Researcher: The target is a ketosteroid isomerase-like protein from Caulobacteraceae, possibly just one domain of it, and the design is a minibinder of 83 residues.

Target sequence: MSVCSTLIGGSAVLAMAVGGPVSAIQSPDLDRHAVAATDIAFQAAVKRRDLATMDRILHEDFVLALGDGQTLTKAQLLAREHFVTYEQQDEDSGTQTVRVYGDTAIVTARLWLKGVGPNGTFDRRLWFSDTYIRTASGWRYAFAQASLPLPPAREEQD

Starting binder sequence: MTLEEILRAIRPELDDDEREVHNIMMATLEVDPELKEYLERLAEEQPDSRKLVVEVFRIFAELAKGDAYLSRLFERVADRFEQ

Backbone model:
């Protein structure tokens, strides 16, 4: 009884917003859009050093695997944020993809990172794969794999 | 009066916290063309821009329901424009 009521709520809200036959967004699409928006909220929080928002979105057991194989825990990621100032922390247009597999979702996108850190300035692009899991309190960011930096944009030199 | 023009026009009425969720909304529309197209169709069917703002921010509140803080800020903007 109560499980059925919970499942109906999300779809009904979006259908009511359209005011008629649901023309675009279905229940599975709702999860995809929620994860997409959560990914954007996290990127924005990183860019402005909003540790509180990062902490809420990150799963307690979060791990980031860097392109060179080093890993960072949630605590290490949050601590590192104090030493970086971002000019760019944005996903390139058209590159975000969200795939939902039940209670797991994977976001991939090409990220533009530009700023100043402890080792000097950086200006690079990389692909990431971020894993979100559904918890009682919503989608939580549990795992990330980042690529090595992409080569420079001038492909005729490469 | 496109969807983007309407949503940008309300920004001066928002406080700092509300502007942050406004930033998240605008950036989400930039990376999620399916959602953007859905909201553009909603805008075509809603000639009252105030009601459109309410509907859009409540959709984002639902998308953000896993984060009560962000969801509440989206709802607060919607409530302001419902008045």
């Amino acid at each position: 009884m109560s499980v059925c009521s919970t499942l109906i709520g999300g779809s009904a809200v979006l259908a009511m917003a359209v005011g008629g036959p649901v023309s675009a967004i279905q229940s599975p699409d709702l999860d995809r859009h929620a994860v997409a928006a959560t990914d954007i909220a996290f990127q924005a929080a990183v860019k402005r050093r909003d540790l509180a928002t990062m902490d809420r979105i990150l799963h307690e057991d979060f791990v980031l695997a860097l392109g060179d194989g080093q890993t960072l825990t949630k605590a290490q990621l949050l601590a590192r944020e104090h030493f970086v100032t971002y000019e760019q922390q944005d996903e390139d247009s058209g590159t975000q993809t969200v795939r939902v597999y039940g209670d797991t979702a994977i976001v991939t996108a090409r990220l533009w990172l530009k700023g100043v850190g402890p080792n000097g300035t950086f200006d690079r692009r990389l692909w990431f794969s971020d894993t979100y899991i559904r918890t009682a309190s919503g989608w939580r960011y549990a795992f990330a794999q980042a690529s090595l930096p992409l080569p420079p944009a001038r492909e005729e030199q490469d | 009066m496109t969807l983007e023009e309407i949503l940008r026009a309300i920004r001066p009425e928002l406080d700092d916290d509300e502007r942050e969720v406004h930033n998240i909304m605008m950036a989400t529309l930039e990376v999620d063309p399916e959602l953007k197209e859905y909201l553009e169709r909603l805008a075509e069917e809603q000639p009252d821009s105030r009601k459109l703002v309410v509907e859009v921010f409540r959709i984002f509140a639902e998308l953000a329901k896993g984060d009560a803080y962000l969801s509440r800020l989206f709802e607060r903007v919607a409530d302001r424009f419902e008045q």

What is the site like?

Modeller: It centres on a helical stretch of the target, where H33 is followed by the small, nonpolar A34, A37 and A41, with I40 alongside. The target's arginines R32, R48, R56 and R140 offer polar contacts around it. All structures and binding changes here are computed predictions, and none has been confirmed by measurement.

Researcher: The starting design is the current lead, and mutations are numbered on the binder. Could Y69Q weaken the interaction with the target?

Modeller: Yes, it is predicted to weaken it. Y69, in the binder's fifth helix, rests against the target's R56. Glutamine keeps that contact and adds a hydrogen bond to the arginine, but the binder shifts its position. An aromatic ring gives arginine a broad surface to lie on, and a hydrogen bond from a flexible amide apparently doesn't make up for losing it.

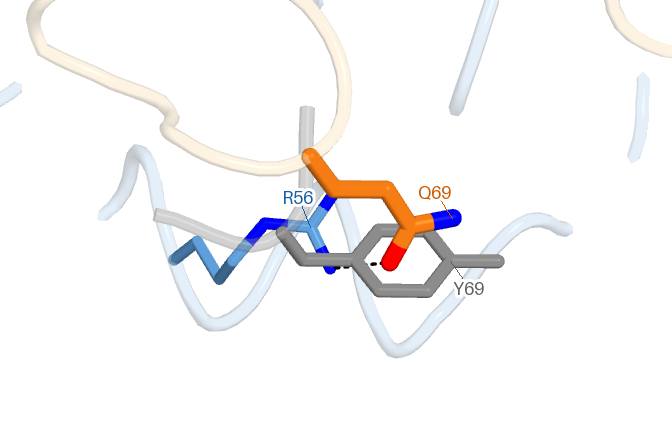
Y69Q beside the target's R56, with the old side chain in gray, the new one in orange and target residues in blue. The close-ups each come from a single predicted structure, whose polar contacts are dashed; the text goes by what most predictions agree on, which may be fewer bonds.

Researcher: Would ordering D32W give me a better binder than I have now?

Modeller: No, a much worse one is expected. D32 sits in the loop after the binder's second helix and hydrogen-bonds to the target's H33. With tryptophan there, no reliable bound arrangement emerges. Removing the carboxylate probably costs that bond, and the large ring may also be hard to accommodate.

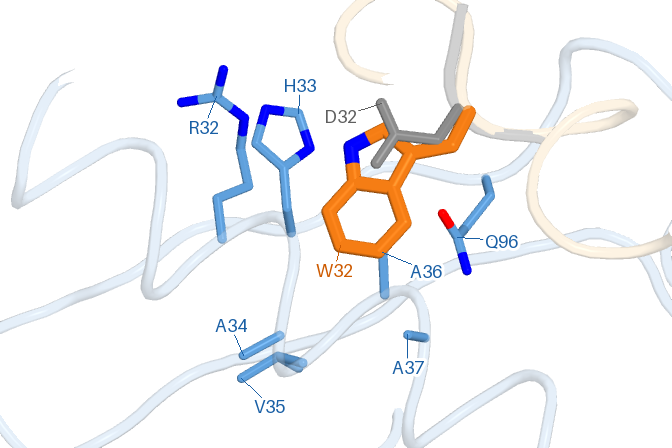
D32W laid onto the earlier design's pose, near the target's R32, H33, A34 and Q96.

Researcher: Is binding lost with L63K?

Modeller: Yes, predicted binding declines sharply. L63, in the binder's fourth helix, nestles against the target's H33 and A34, whereas the lysine variant can't be placed with confidence. A likely reason is that lysine brings a charge to a spot suited to nonpolar packing, and shielding a charge from water is costly.

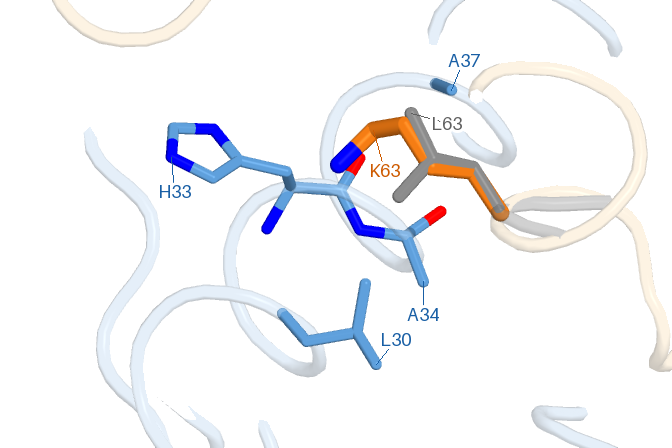
L63K laid onto the earlier design's pose, with the target's L30, H33, A34 and A37.

Researcher: Would L63M likely compromise the binder's hold on the target?

Modeller: Yes, the modelled hold loosens, though less than with lysine. Methionine keeps the contacts with the target's H33 and A34 and also reaches its L30. However, the backbone hydrogen bond from the binder's G66 to the target's R140 disappears. The longer side chain may nudge the neighbouring loop, so that a local gain is paid for elsewhere.

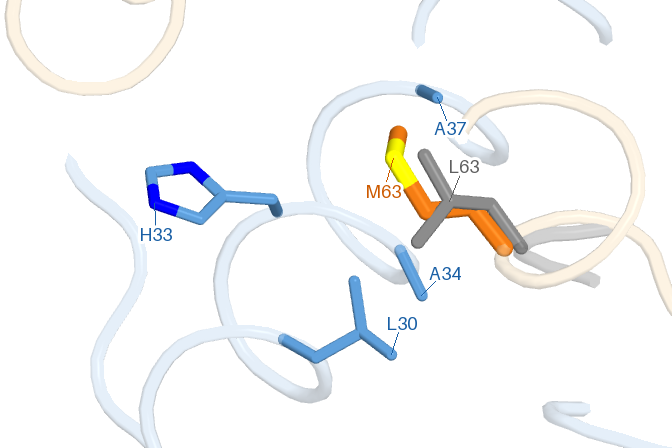
L63M among the target's L30, H33, A34 and A37.

Researcher: Could L70I weaken the interaction?

Modeller: Yes, and by a lot, according to the prediction. L70, in the binder's fifth helix, only grazes the target's A41, T53 and R56, yet isoleucine leaves the binding mode uncertain. Such light contacts don't explain so large a drop. Isoleucine branches closer to the backbone, which might disturb the binder's own packing.

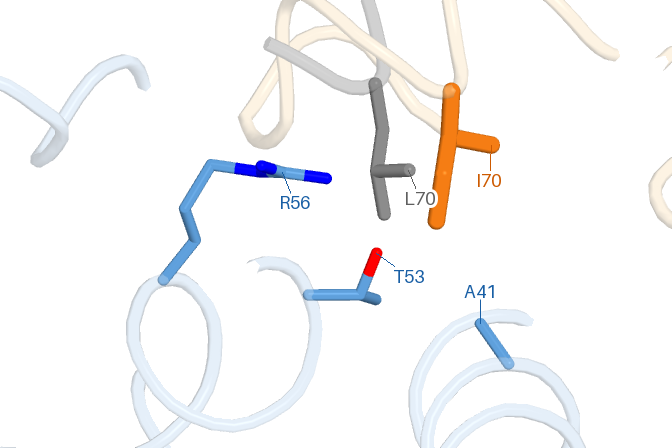
L70I with the target's A41, T53 and R56.

Researcher: Would T28I be a better binder to order?

Modeller: No, it is predicted to be far worse. T28, in the binder's second helix, lies against the target's A37, and no convincing complex forms with isoleucine. Alanine's short side chain lets a partner helix come close, so I infer there is little room for anything larger than threonine. The lost hydroxyl could matter too.

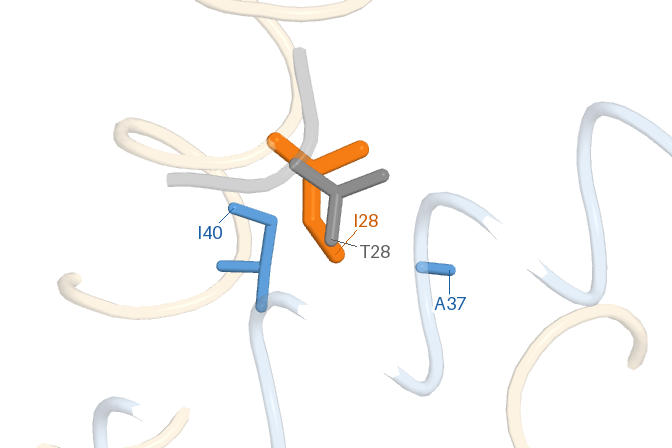
T28I facing the target's A37 and I40.

Researcher: Does binding suffer with L63V?

Modeller: Yes, the computed loss is large. The binder's leucine covers the target's H33 and A34, while the valine variant has no dependable placement. Valine is nonpolar too, but shorter and less comfortable in a helix. Taken with lysine and methionine, this suggests the position needs leucine's reach and shape as well as its greasiness.

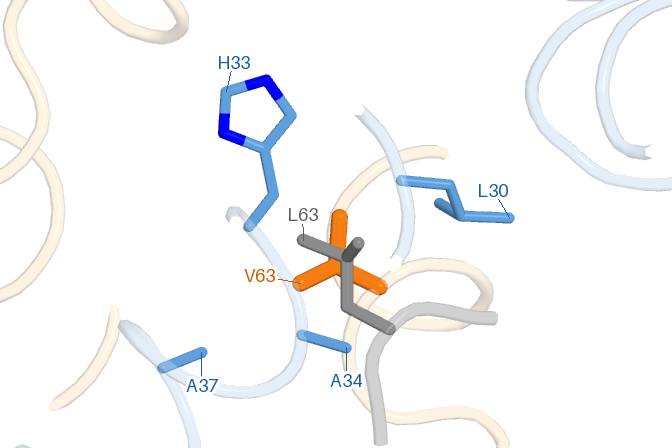
L63V with the target's L30, H33, A34 and A37.

Researcher: Would T28L compromise the hold?

Modeller: Yes, probably severely. Threonine's fit against the target's A37 again gives way to an unresolved complex. Leucine generally suits helices better than isoleucine does, but both are bigger than threonine and both lack its hydroxyl, so the same explanations apply. The current lead is still the starting design.

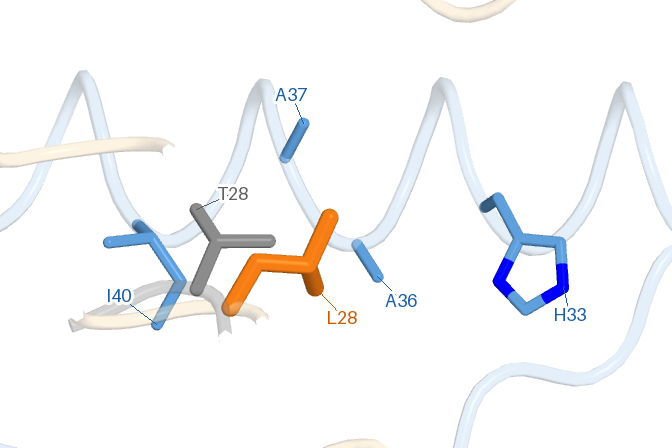
T28L near the target's H33, A36, A37 and I40.

Researcher: Could G66Q weaken the interaction with the target?

Modeller: Yes, it should weaken it greatly in this prediction. G66, in the loop between the binder's fourth and fifth helices, hydrogen-bonds through its backbone to the target's R140. With glutamine, the binder's position becomes unclear. Glycine can adopt backbone angles that most residues find strained, and the loop may need those to present that bond.

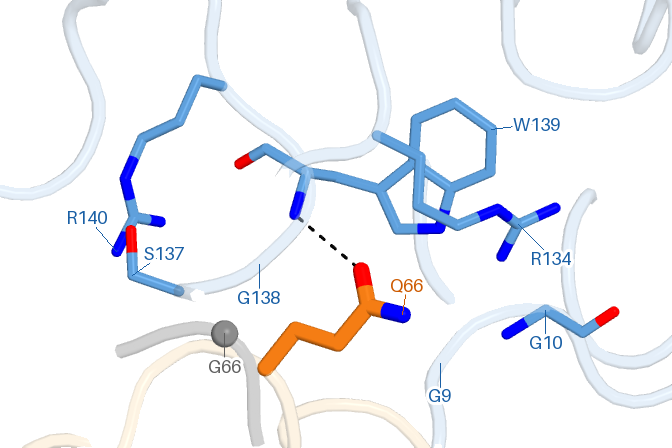
G66Q near the target's S137, G138, W139 and R140.

Researcher: Would ordering G66L get me a better binder?

Modeller: No, expect a far worse one. There is no trustworthy pose in which the backbone bond to the target's R140 could be retained. Since a nonpolar side chain fares as poorly as a polar one, the likelier problem is loop geometry or lack of space.

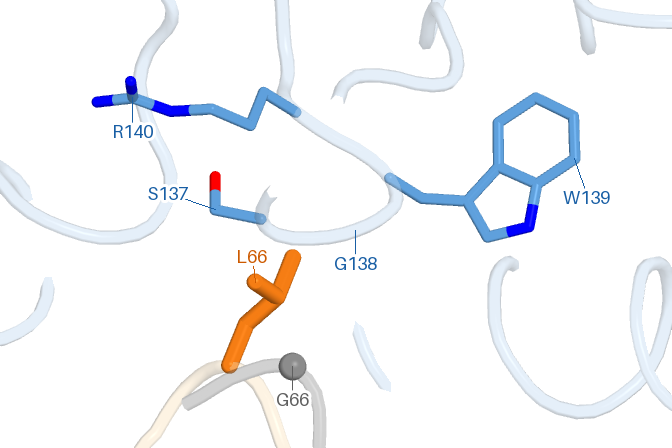
G66L next to the target's S137, G138, W139 and R140.

Researcher: Is binding lost with L35A?

Modeller: Yes, predicted binding falls steeply. L35, in the binder's third helix, leans on the target's H33, and the alanine variant finds no clear way to dock. The binder's D32, L35 and L63 all meet that histidine, so trimming leucine to a methyl group plausibly opens a gap in the surface that cradles it.

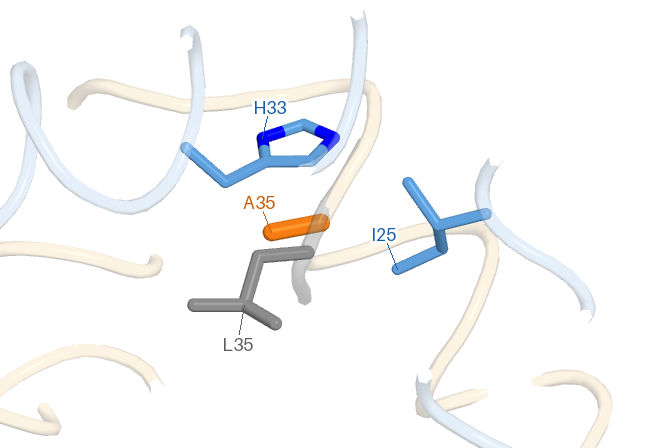
L35A with the target's I25 and H33.

Researcher: Is G66N likely to compromise the hold?

Modeller: Yes, the predicted hold is weaker, though the drop is smaller than with glutamine or leucine. Glycine's backbone bond to the target's R140 again has no counterpart, because the placement is uncertain. Asparagine tolerates glycine-like backbone angles better than most residues, which would fit the milder penalty.

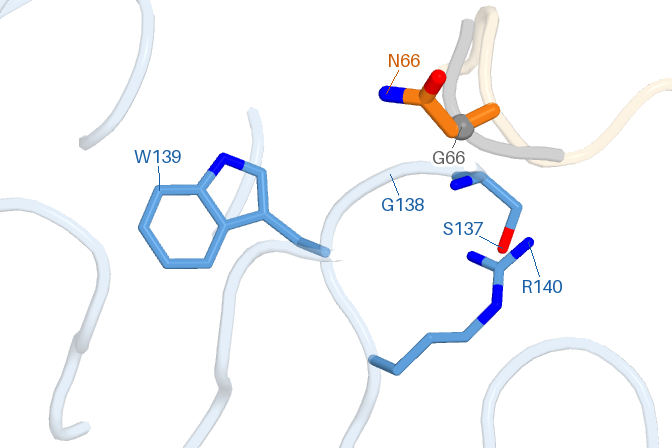
G66N alongside the target's S137, G138, W139 and R140.

Researcher: Could Y69E weaken the interaction?

Modeller: Yes, the prediction is a much weaker one. Tyrosine's contact with the target's R56 is replaced by a complex too uncertain to interpret. Glutamate opposite arginine looks attractive, but the binder's D67 already forms a salt bridge with that residue. As with glutamine, losing the ring may be the main cost, and a second nearby negative charge could add to it.

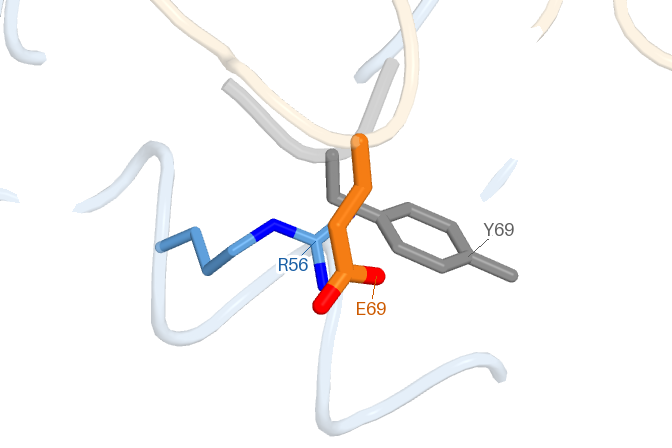
Y69E beside the target's R56.

Researcher: Would ordering Y38F give me a better binder than I have now?

Modeller: Yes, a better one is predicted. Y38, in the binder's third helix, touches the target's L14, A24 and I25, while phenylalanine keeps only the contact with I25. The contacts alone therefore don't explain the gain. The tyrosine hydroxyl has no evident hydrogen-bond partner on the target, so removing it may suit these nonpolar surroundings. Y38F is carried forward as the current lead.

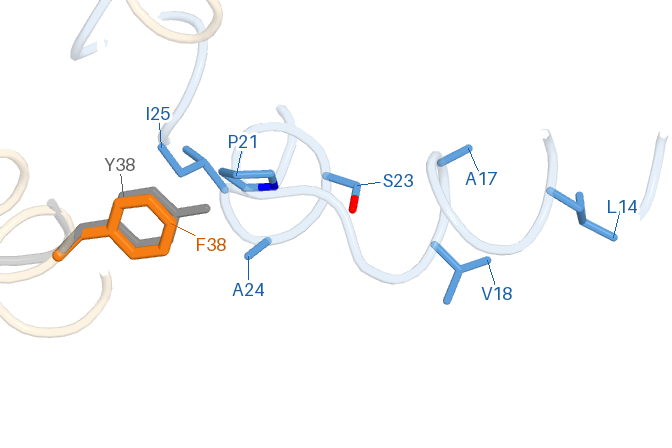
Y38F among the target's L14, P21, A24 and I25.

Researcher: On that background, is binding lost with Y69E?

Modeller: Yes, computed binding drops far below that of the current lead. This time glutamate can be seen resting on the target's R56, as tyrosine does, but it makes no salt bridge. Placing opposite charges side by side doesn't guarantee that they pair, and the ring again seems the better partner.

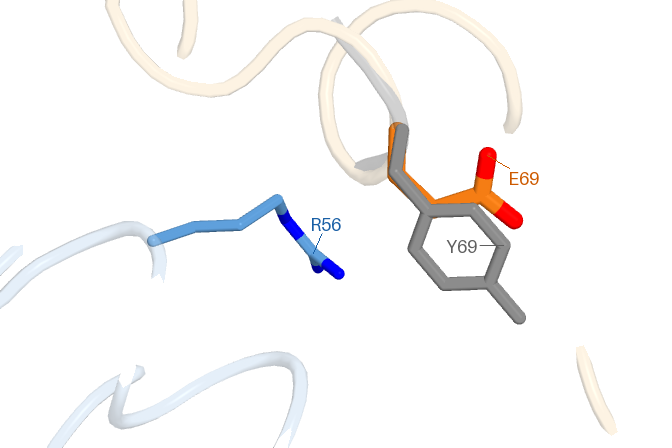
Y69E on the Y38F background, with the target's R56.

Researcher: Would V31I compromise the binder's hold?

Modeller: Yes, the modelled hold is far weaker. V31, in the binder's second helix, sits against the target's I40 and Q96. Isoleucine touches the same residues, but the binder moves relative to the target. I infer that valine already fills the space, and that the extra carbon pushes the wider interface out of alignment.

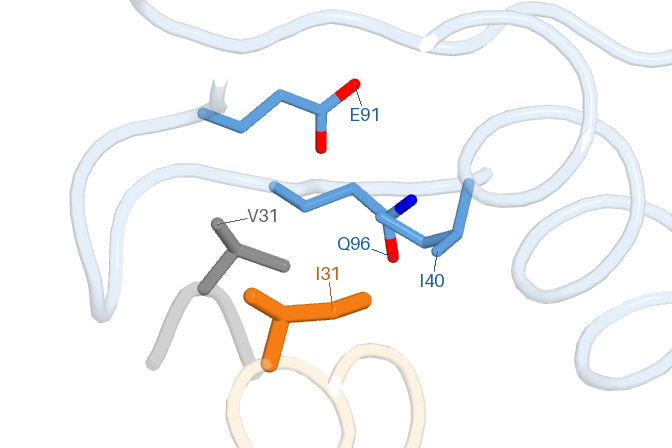
V31I with the target's I40, E91 and Q96.

Researcher: Could E20Y weaken the interaction with the target?

Modeller: Unlikely; it is predicted to strengthen it greatly. E20, in the binder's second helix, lies against the target's R48 and forms a salt bridge with it. Tyrosine spreads across the target's A44, R48 and D50 and hydrogen-bonds to D50. Meanwhile the binder's D17 takes up a salt bridge with R48, its I24 gains contact with the target's A44, and its L70 settles onto the target's T53. The ring seems to add packing while the charge pairing survives through a neighbour. Y38F+E20Y becomes the current lead.

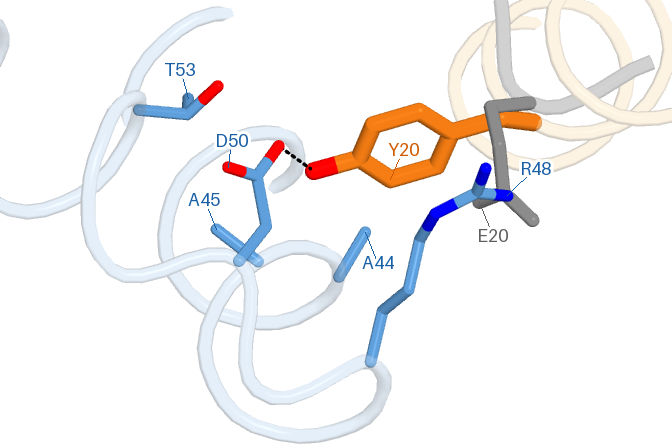
E20Y among the target's A44, A45, R48, D50 and T53.

Researcher: Would adding T28W give me a better binder to order?

Modeller: No, the expected result is far worse. Threonine fits against the target's A37, whereas tryptophan yields no credible bound structure. This agrees with isoleucine and leucine: every larger replacement fares badly, as it would if the two helices lie too close to admit more bulk.

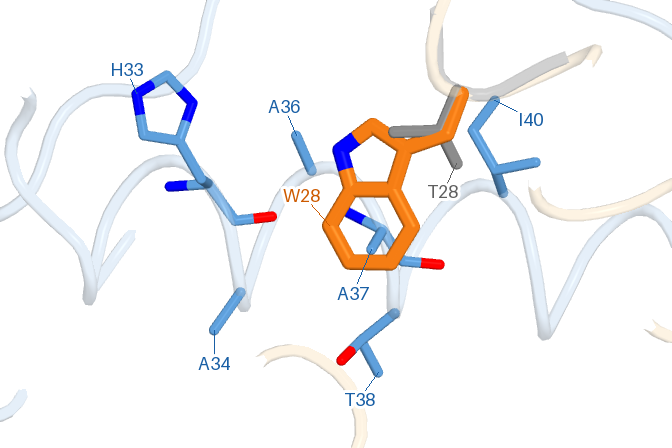
T28W laid onto the earlier design's pose, near the target's H33, A36, A37 and I40.

Researcher: Which design comes out best overall?

Modeller: Y38F+E20Y, with a confidently modelled interface and predicted binding far better than the starting design's.

Final binder sequence: MTLEEILRAIRPELDDDERYVHNIMMATLEVDPELKEFLERLAEEQPDSRKLVVEVFRIFAELAKGDAYLSRLFERVADRFEQ

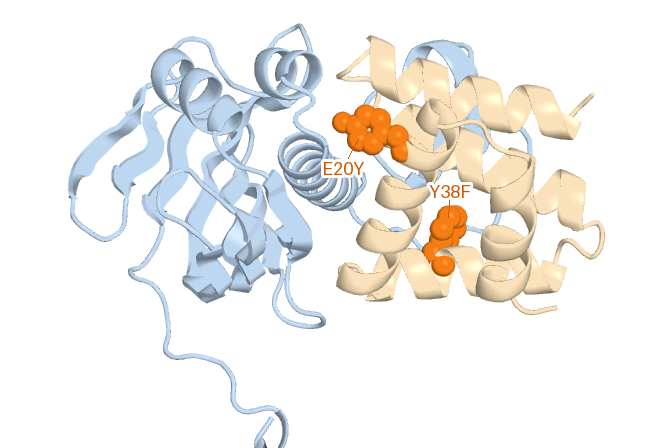
The whole final complex, with the target in pale blue, the binder in pale orange and the side chains of Y38F+E20Y as orange spheres.

Researcher: So what does this target want from a binder?

Modeller: The predictions favor a close fit along the target's alanine-rich helix. On the binder, that means I24 over the target's A41 and A44, a compact T28 against its A37, and V31 against its I40 and Q96. The target's H33 is best served by a hydrogen bond from the binder's D32 and packing from leucines at 35 and 63. Glycine is preferred at binder position 66, where the backbone meets the target's R140.

At the target's R48 and R56, the favored arrangement is a tyrosine for packing and an aspartate for charge pairing: the binder's Y20 with D17, and Y69 with D67. Y20 also puts its hydroxyl to use on the target's D50, while by the target's nonpolar I25, phenylalanine is preferred at binder position 38. In the final model, the binder's E55, I59 and E62 also touch the target's P21, V22 and L14, respectively, though no variant tests them.

On the binder, the predictions argue against added bulk at 28, 31 or 32, a shortened side chain at 35, and replacing G66 or the ring at 69. Even conservative swaps of L63 and L70 are disfavored, so matching the shape appears to matter as much as matching the chemistry.